# Minibinder design against a PAAT family substrate-binding protein

The target is an amino acid ABC transporter substrate-binding protein of the PAAT family, from Azospirillaceae.

Target sequence: MVIDHLHAPFATAWCRLAASLLVSLMFWPTALAATPPSSVTVMSVEAMPLSSSNPDRPGLTLEMTREAARRAGITPQFAFIPWRRAQEQVATGRDLLITPLARTPEREDRYRWIAPLYRVERTLATLDRPVDSLADALAERRTILVGAGTAQEQLLRSAGYPPELILCVKVGEREIDLLVSGRAQAWLNSSPETIWRWQQAKRPEPLLLGRPIQSDDVYLACSRDCSGALIESFSQAIREMRADGSMDRLLLRYEGGY

Starting binder sequence: MLSEEEYRRLIREALRNYRGLEIRSIVPLDGGILAVVVTDPDGEYSYFVIFRFDSRGRLKLVILRKMEDDEAERKISRVREAQ

Predicted structure:
Amino acid sequence: MVIDHLHAPFATAWCRLAASLLVSLMFWPTALAATPPSSVTVMSVEAMPLSSSNPDRPGLTLEMTREAARRAGITPQFAFIPWRRAQEQVATGRDLLITPLARTPEREDRYRWIAPLYRVERTLATLDRPVDSLADALAERRTILVGAGTAQEQLLRSAGYPPELILCVKVGEREIDLLVSGRAQAWLNSSPETIWRWQQAKRPEPLLLGRPIQSDDVYLACSRDCSGALIESFSQAIREMRADGSMDRLLLRYEGGY
Amino acid sequence: MLSEEEYRRLIREALRNYRGLEIRSIVPLDGGILAVVVTDPDGEYSYFVIFRFDSRGRLKLVILRKMEDDEAERKISRVREAQ
Repeated sequence: MVIDHLHAPFATAWCRLAASLLVSLMFWPTALAATPPSSVTVMSVEAMPLSSSNPDRPGLTLEMTREAARRAGITPQFAFIPWRRAQEQVATGRDLLITPLARTPEREDRYRWIAPLYRVERTLATLDRPVDSLADALAERRTILVGAGTAQEQLLRSAGYPPELILCVKVGEREIDLLVSGRAQAWLNSSPETIWRWQQAKRPEPLLLGRPIQSDDVYLACSRDCSGALIESFSQAIREMRADGSMDRLLLRYEGGY
Repeated sequence: MLSEEEYRRLIREALRNYRGLEIRSIVPLDGGILAVVVTDPDGEYSYFVIFRFDSRGRLKLVILRKMEDDEAERKISRVREAQ
């Protein structure tokens, strides 16, 4: 005599009740510390149109970074200290972000590179005629003004430009005054920043830009000692922003010029 | 609002020290700003130029940027789209 006792329904019902309770508990609001995670320091520089401490117009790269942070559930704390010092603090620190940082061979091993944000062109800016190359500038023995700690400073020095013809100064302060006064006869800089700053300065002289002599990708980067979770959270947010057109909309807002 | 012919006259006056340039594109912007592409047919290059009106209604050259023809046309098109 074979007795069939197929009572799977009772065990299934009990499992479903337990699953329902677990799902209900998962929706219960809890005071989860750092979920999603905490704040992060973002080191930056006064370099409009890419970046600014003005919260109403923080610049292209900081708007991109702020939106990425929002998607990641991370509160960004923007800090503006002298650019060379910001780079050293991020490189030797832990879990510090920095933007807009050009990715160069000299910097490759000093940072964790999260994502490219923008491609910048480097140009010589002058008051007399467009200058298309460092060789053309050197033929006239032009003193070239460059921002301290910038990719264009590295470019200028690695090209072997005479050190006595390099005027290196703190980013975002006296560059226009030094060009106008004739202390320098060319300004090597990112062309978007050069154009924006010249328009704001309302100088009576026209500014002349030669052809680009270098192009670089500027990145959101992290300390060399950076948590994988921080890197992945921002990398994923930026990938999502590219996929849904948010990056392109930010770019268009800034490409109207000034 | 100025006509294209009036803009062309003012631009040629403002660029009199840069003879031989041909006006390709004109985009009026807010705040008395004018974005212009000019080309040098002999030099095989273009300039992306920013002007500002002064208090007397003349155009003042602010920025003249040398670039490739295609780059200049792409840049002025993006400026127009942003309006």

All structures and outcomes described here are computed predictions, not laboratory measurements.

## Strand 4 and its neighbours

The first variant applies R65I+K66A to the starting design, which serves as the parent. On binder strand 4, R65 forms a salt bridge with target E121, hydrogen-bonds to S191 and lies against I195 and L209. Binder K66 pairs with target D132 and contacts P130, G210 and R211. The result is a large predicted loss. I65 keeps the nonpolar contacts and A66 keeps a backbone hydrogen bond to target L209, but both salt bridges and the S191 bond disappear, and the binder shifts. Losing these polar anchors probably matters, though their shares cannot be separated.

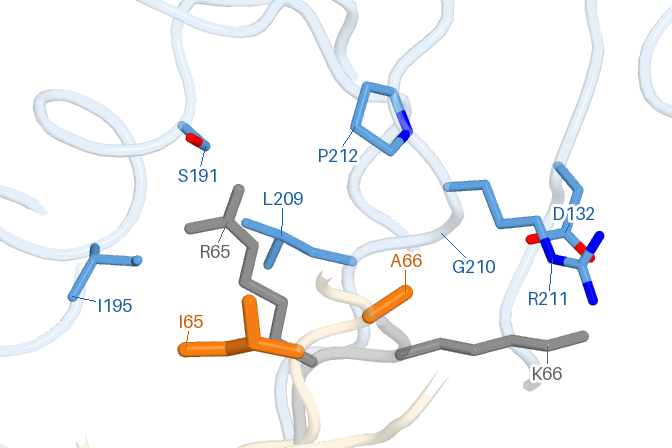
K66A+R65I near target D132, S191, I195, L209 and R211, with old side chains in gray, new ones in orange and target residues in blue. Only one of the repeated predictions is pictured each time, with dashes for its possible hydrogen bonds; some don't hold up in repeat predictions, and the text doesn't count them.

Y45A+K66E trims a binder tyrosine that grazes target R211 and reverses the charge facing target D132. This is predicted to be very damaging. E66 finds a salt bridge with R211 but sits close to the negative D132, and repulsion there may outweigh the new pairing.

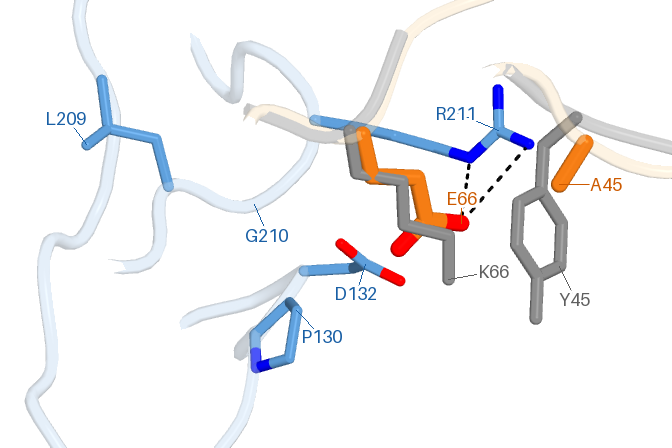
K66E+Y45A beside target P130, D132 and R211.

In K60W+E71R, binder K60 has no stable target partner, while binder E71 lies near the like-charged target E121. The pair is predicted to be very harmful. R71 makes a salt bridge with E121 and W60 skims target P204, yet the binder moves and its I63 leaves target W198. Relieving one repulsion apparently does not ensure a better overall fit.

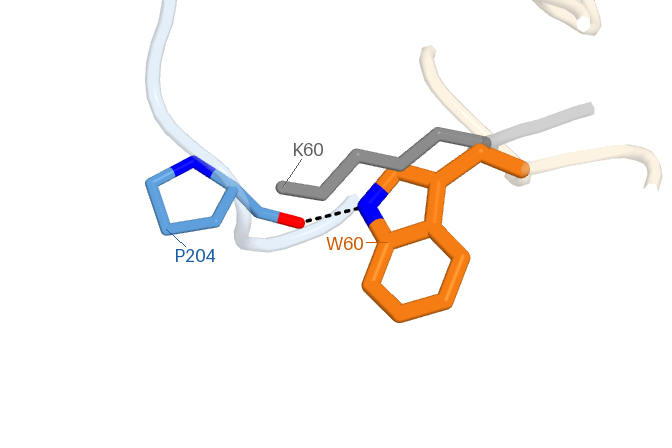
K60W next to target P204.

K60I+K66E replaces the same free lysine along with the one paired with target D132. A large predicted loss follows. The complex cannot be modelled confidently, so there are no new contacts to read, although the shared K66E again suggests trouble near D132.

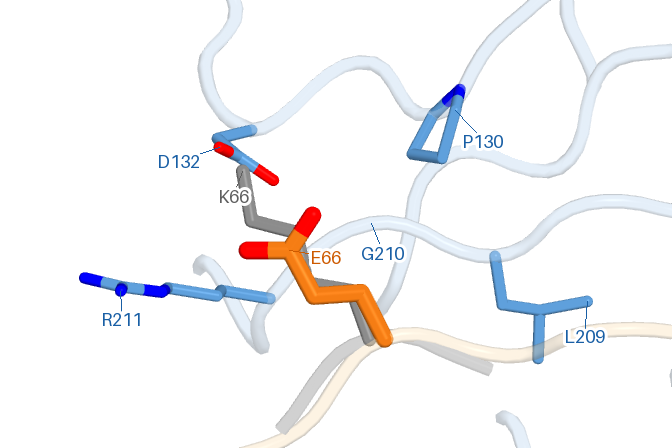
K66E, laid onto the parent's pose, with target P130, D132 and R211.

V49S+L64I alters binder V49, which makes no lasting target contact, and L64, which rests on target L208 and forms backbone hydrogen bonds with L207 and L209. The variant is predicted to be harmful. I64 retains these interactions and S49 remains unengaged, so the contacts do not explain the loss.

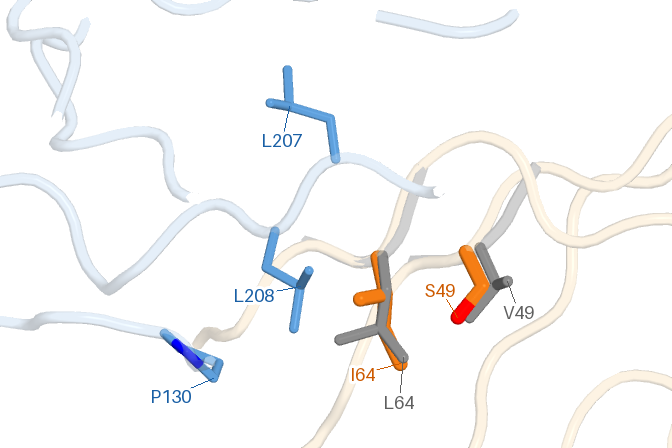
L64I+V49S with target P130, L207 and L208.

K60I+L64I combines replacements at the unengaged binder K60 and at the leucine over target L208. Here the predicted loss is large. The backbone bonds at position 64 persist and I60 brushes target R203, while binder L61 trades target P206 for Q199. Both variants containing L64I do badly, perhaps because a β-branched side chain fits less well, but it is never tested alone.

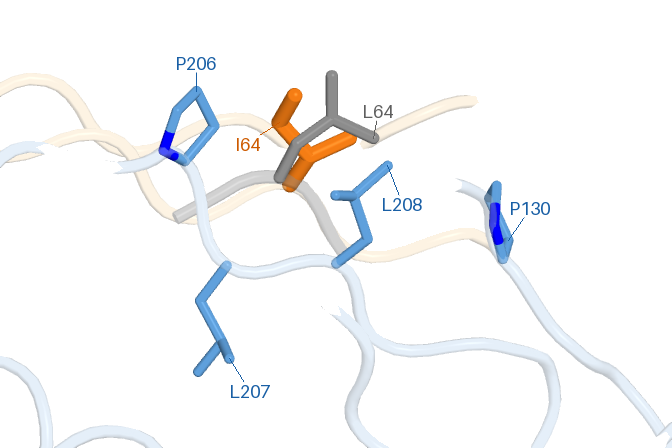
L64I among target P130, P206, L207 and L208.

## Across the binder's sheet

Y47V+I50Q changes binder strand 3, where Y47 and I50 make only marginal contact with target P130 and Q199, respectively. It is predicted to be severely damaging. No reliable bound arrangement emerges. Removing an aromatic ring and making a hydrophobic position polar may disturb the binder's own fold.

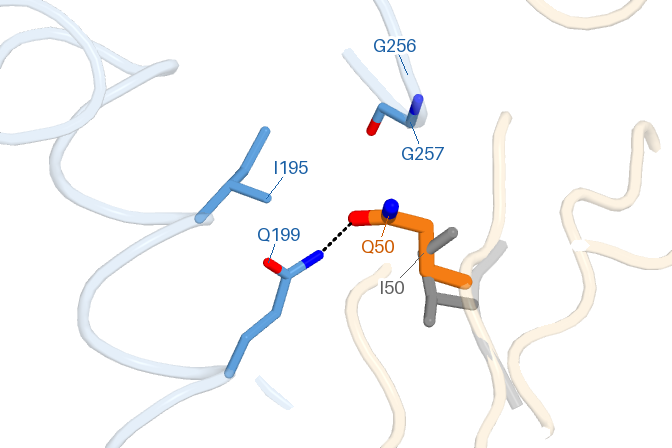
I50Q near target I195, Q199, G256 and G257.

In E44G+V62L, binder E44 has no consistent target contact, and V62 hydrogen-bonds through its backbone to target W198 and L207. The outcome is a predicted gain, and this variant becomes the parent. L62 keeps only the L207 bond, G44 gains no partner, and binder I63 loosens its contact with target I195 and W198. These changes offer no clear reason for the gain.

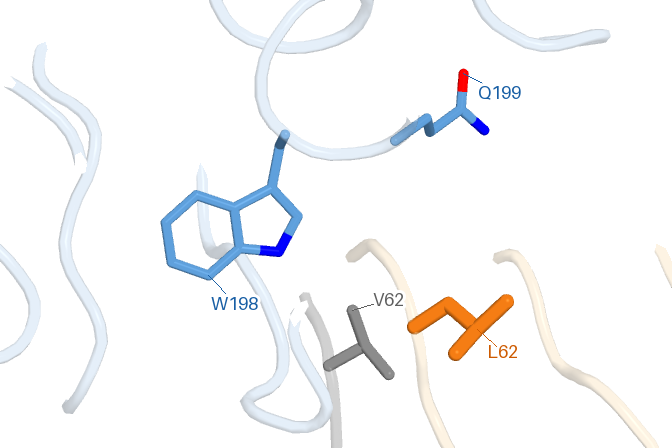
V62L beside target W198 and Q199.

V27L+L61I changes binder V27, a strand 1 residue without a regular target partner, and L61, which leans on target P206. The combination is predicted to be advantageous and is carried forward as the new parent. I61 still meets P206, L27 stays unengaged, and binder K75 gains a hydrogen bond to the backbone of target E255. Subtle repacking may seat helix 2 better against the target's C-terminal end, but neither replacement can be credited individually.

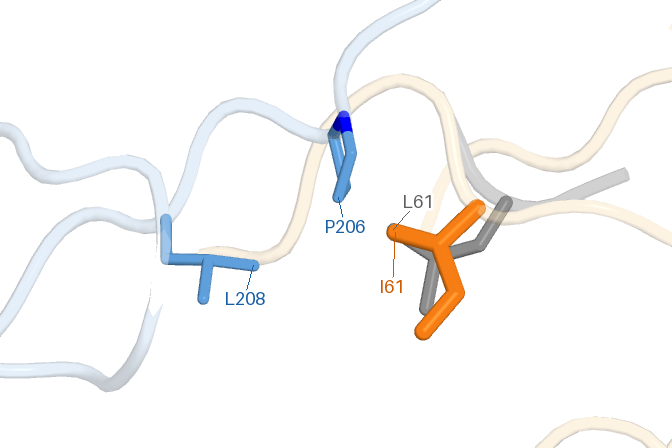
L61I with target P206 and L208.

## Strand 4, the following loop and the target's C terminus

I63R+K66N replaces binder I63, now only loosely touching target residues such as I195 and W198, and K66, still paired with target D132. This brings a large predicted loss. R63 lies against target I195 and L207, and N66 offers D132 a neutral hydrogen bond in place of the salt bridge. Binder R65 and K75 also lose hydrogen bonds to the target's C-terminal backbone. Both the missing charge pair and the loosened terminus may contribute.

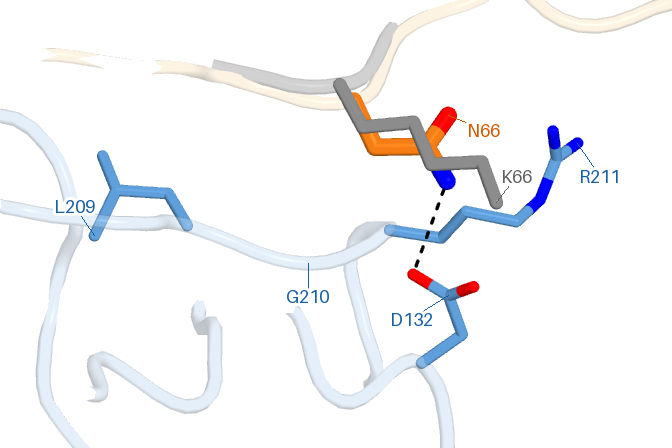
K66N facing target D132, L209, G210 and R211.

L29V+R65K involves two binder residues that meet target Y258 in this parent. L29 nestles against it, and R65 hydrogen-bonds to its backbone while lying across target I195 and L209. The variant is predicted to be damaging. V29 still reaches Y258, whereas K65 pairs with target E121 and gives up I195 and the Y258 bond. Arginine's longer reach and broader hydrogen-bonding group may suit this site better.

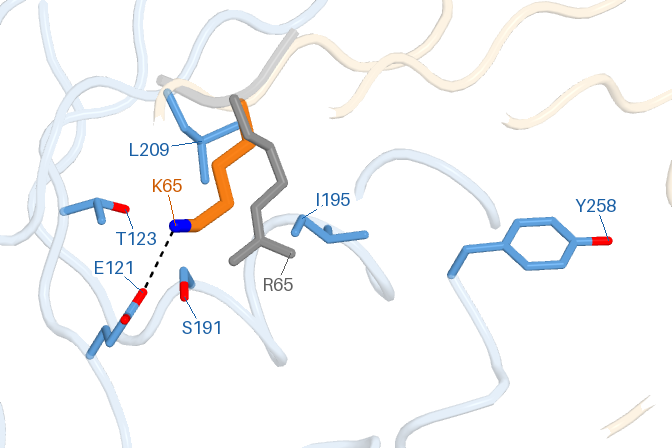
R65K among target E121, S191, I195, L209 and Y258.

In I50M+K66N, the old binder residues contact target Y258 and D132, respectively. The pair is predicted to be very harmful. M50 leaves Y258 and only skims target Q199, N66 again makes a hydrogen bond instead of the salt bridge, and binder L29 and R65 also lose Y258. As with the other K66N variant, the likely cost is spread over both sites.

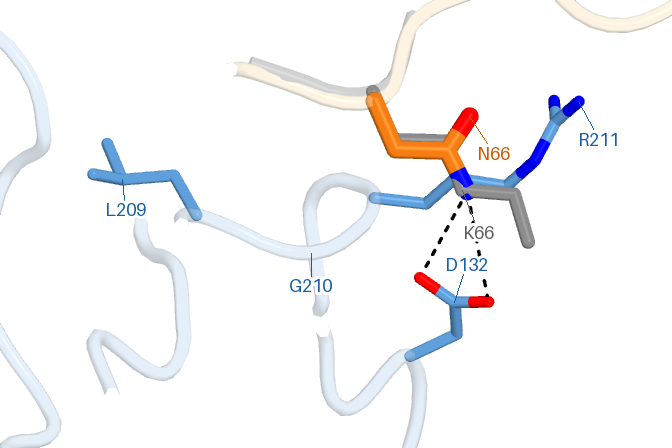
K66N with target D132, G210 and R211.

L64Y+E68Y places tyrosines at binder L64, over target L208, and E68, which forms a salt bridge with target R211. The predicted loss is large. Y64 keeps its backbone bonds and adds contact with target P130, but Y68 merely rests against R211, and binder K75 loses its bonds to target E255 and G257. The added bulk seems a poor trade for these polar interactions.

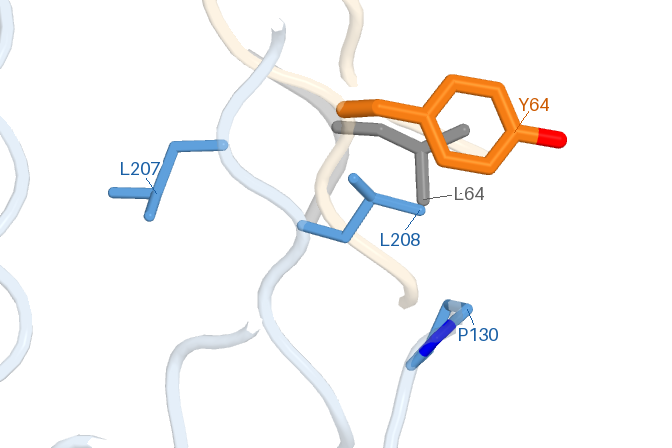
L64Y near target P130, L207 and L208.

L62V+E68D restores the original valine at the binder position bonded to target L207 and shortens the acid paired with target R211. It is predicted to be tolerated, with essentially no change, and the parent is retained. Both interactions survive, probably because one needs only backbone and the other a carboxylate. This also casts doubt on V62L as the source of the earlier gain.

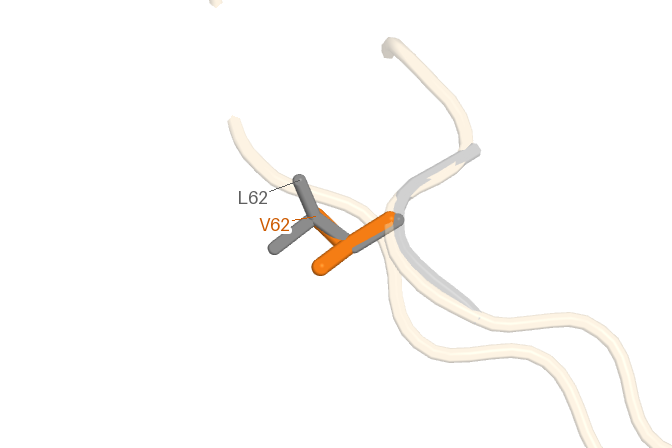
L62V, with no target residue near enough to be drawn.

Y18E+F48M replaces two binder aromatics: Y18 lightly contacts target P130, and F48 sits against target Y258. This is predicted to be highly damaging. Neither new residue holds a target contact, and binder L29 and I50 also lose Y258. F48 may organize the hydrophobic patch around that tyrosine, although Y18E could contribute to the loss.

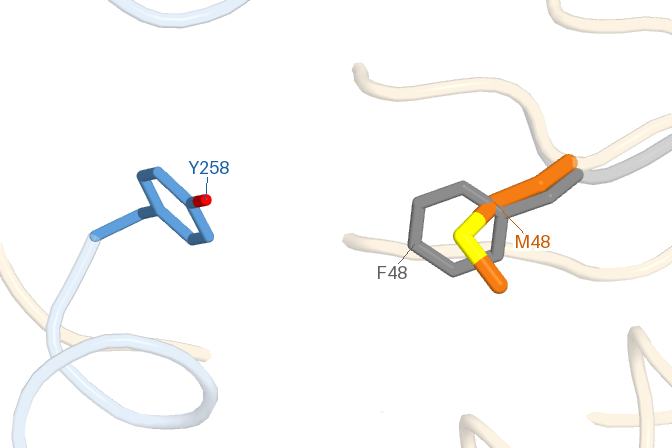
F48M beside target Y258.

## The whole interface

The best design carries V27L+E44G+L61I+V62L. It is a large predicted gain over the start, and its interface is modelled with confidence.

Final binder sequence: MLSEEEYRRLIREALRNYRGLEIRSILPLDGGILAVVVTDPDGGYSYFVIFRFDSRGRLKILILRKMEDDEAERKISRVREAQ

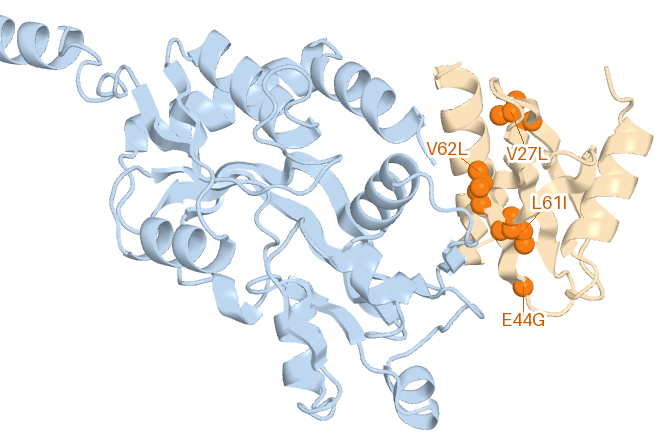
The final complex, with the target in pale blue, the binder in pale orange and side chains that differ from the start as orange spheres.

The predictions favor a binder strand that pairs with target L207 and L209 through the backbone of positions 62, 64 and 66. Along it, they favor an aliphatic residue at 61 against target P206 and leucine at 64 over L208, while either valine or leucine appears acceptable at 62. Charged binder residues support this strand: K66 pairs with target D132, an acid at 68 pairs with R211, and R65 spans I195, L209 and the Y258 backbone.

At the target's C terminus, the predictions favor a hydrophobic patch of binder L29, F48 and I50 around Y258. Binder K75 bonds to the backbone of target E255 and G257, and binder R78 pairs with the E255 side chain.

Because the replacements all come in pairs, the warnings are inferences. The most consistent is to keep K66, since every variant that replaces it shows a large predicted loss. The predictions also disfavor isoleucine or tyrosine at 64, replacing R65, and shrinking or adding polarity to the hydrophobic residues of strand 3.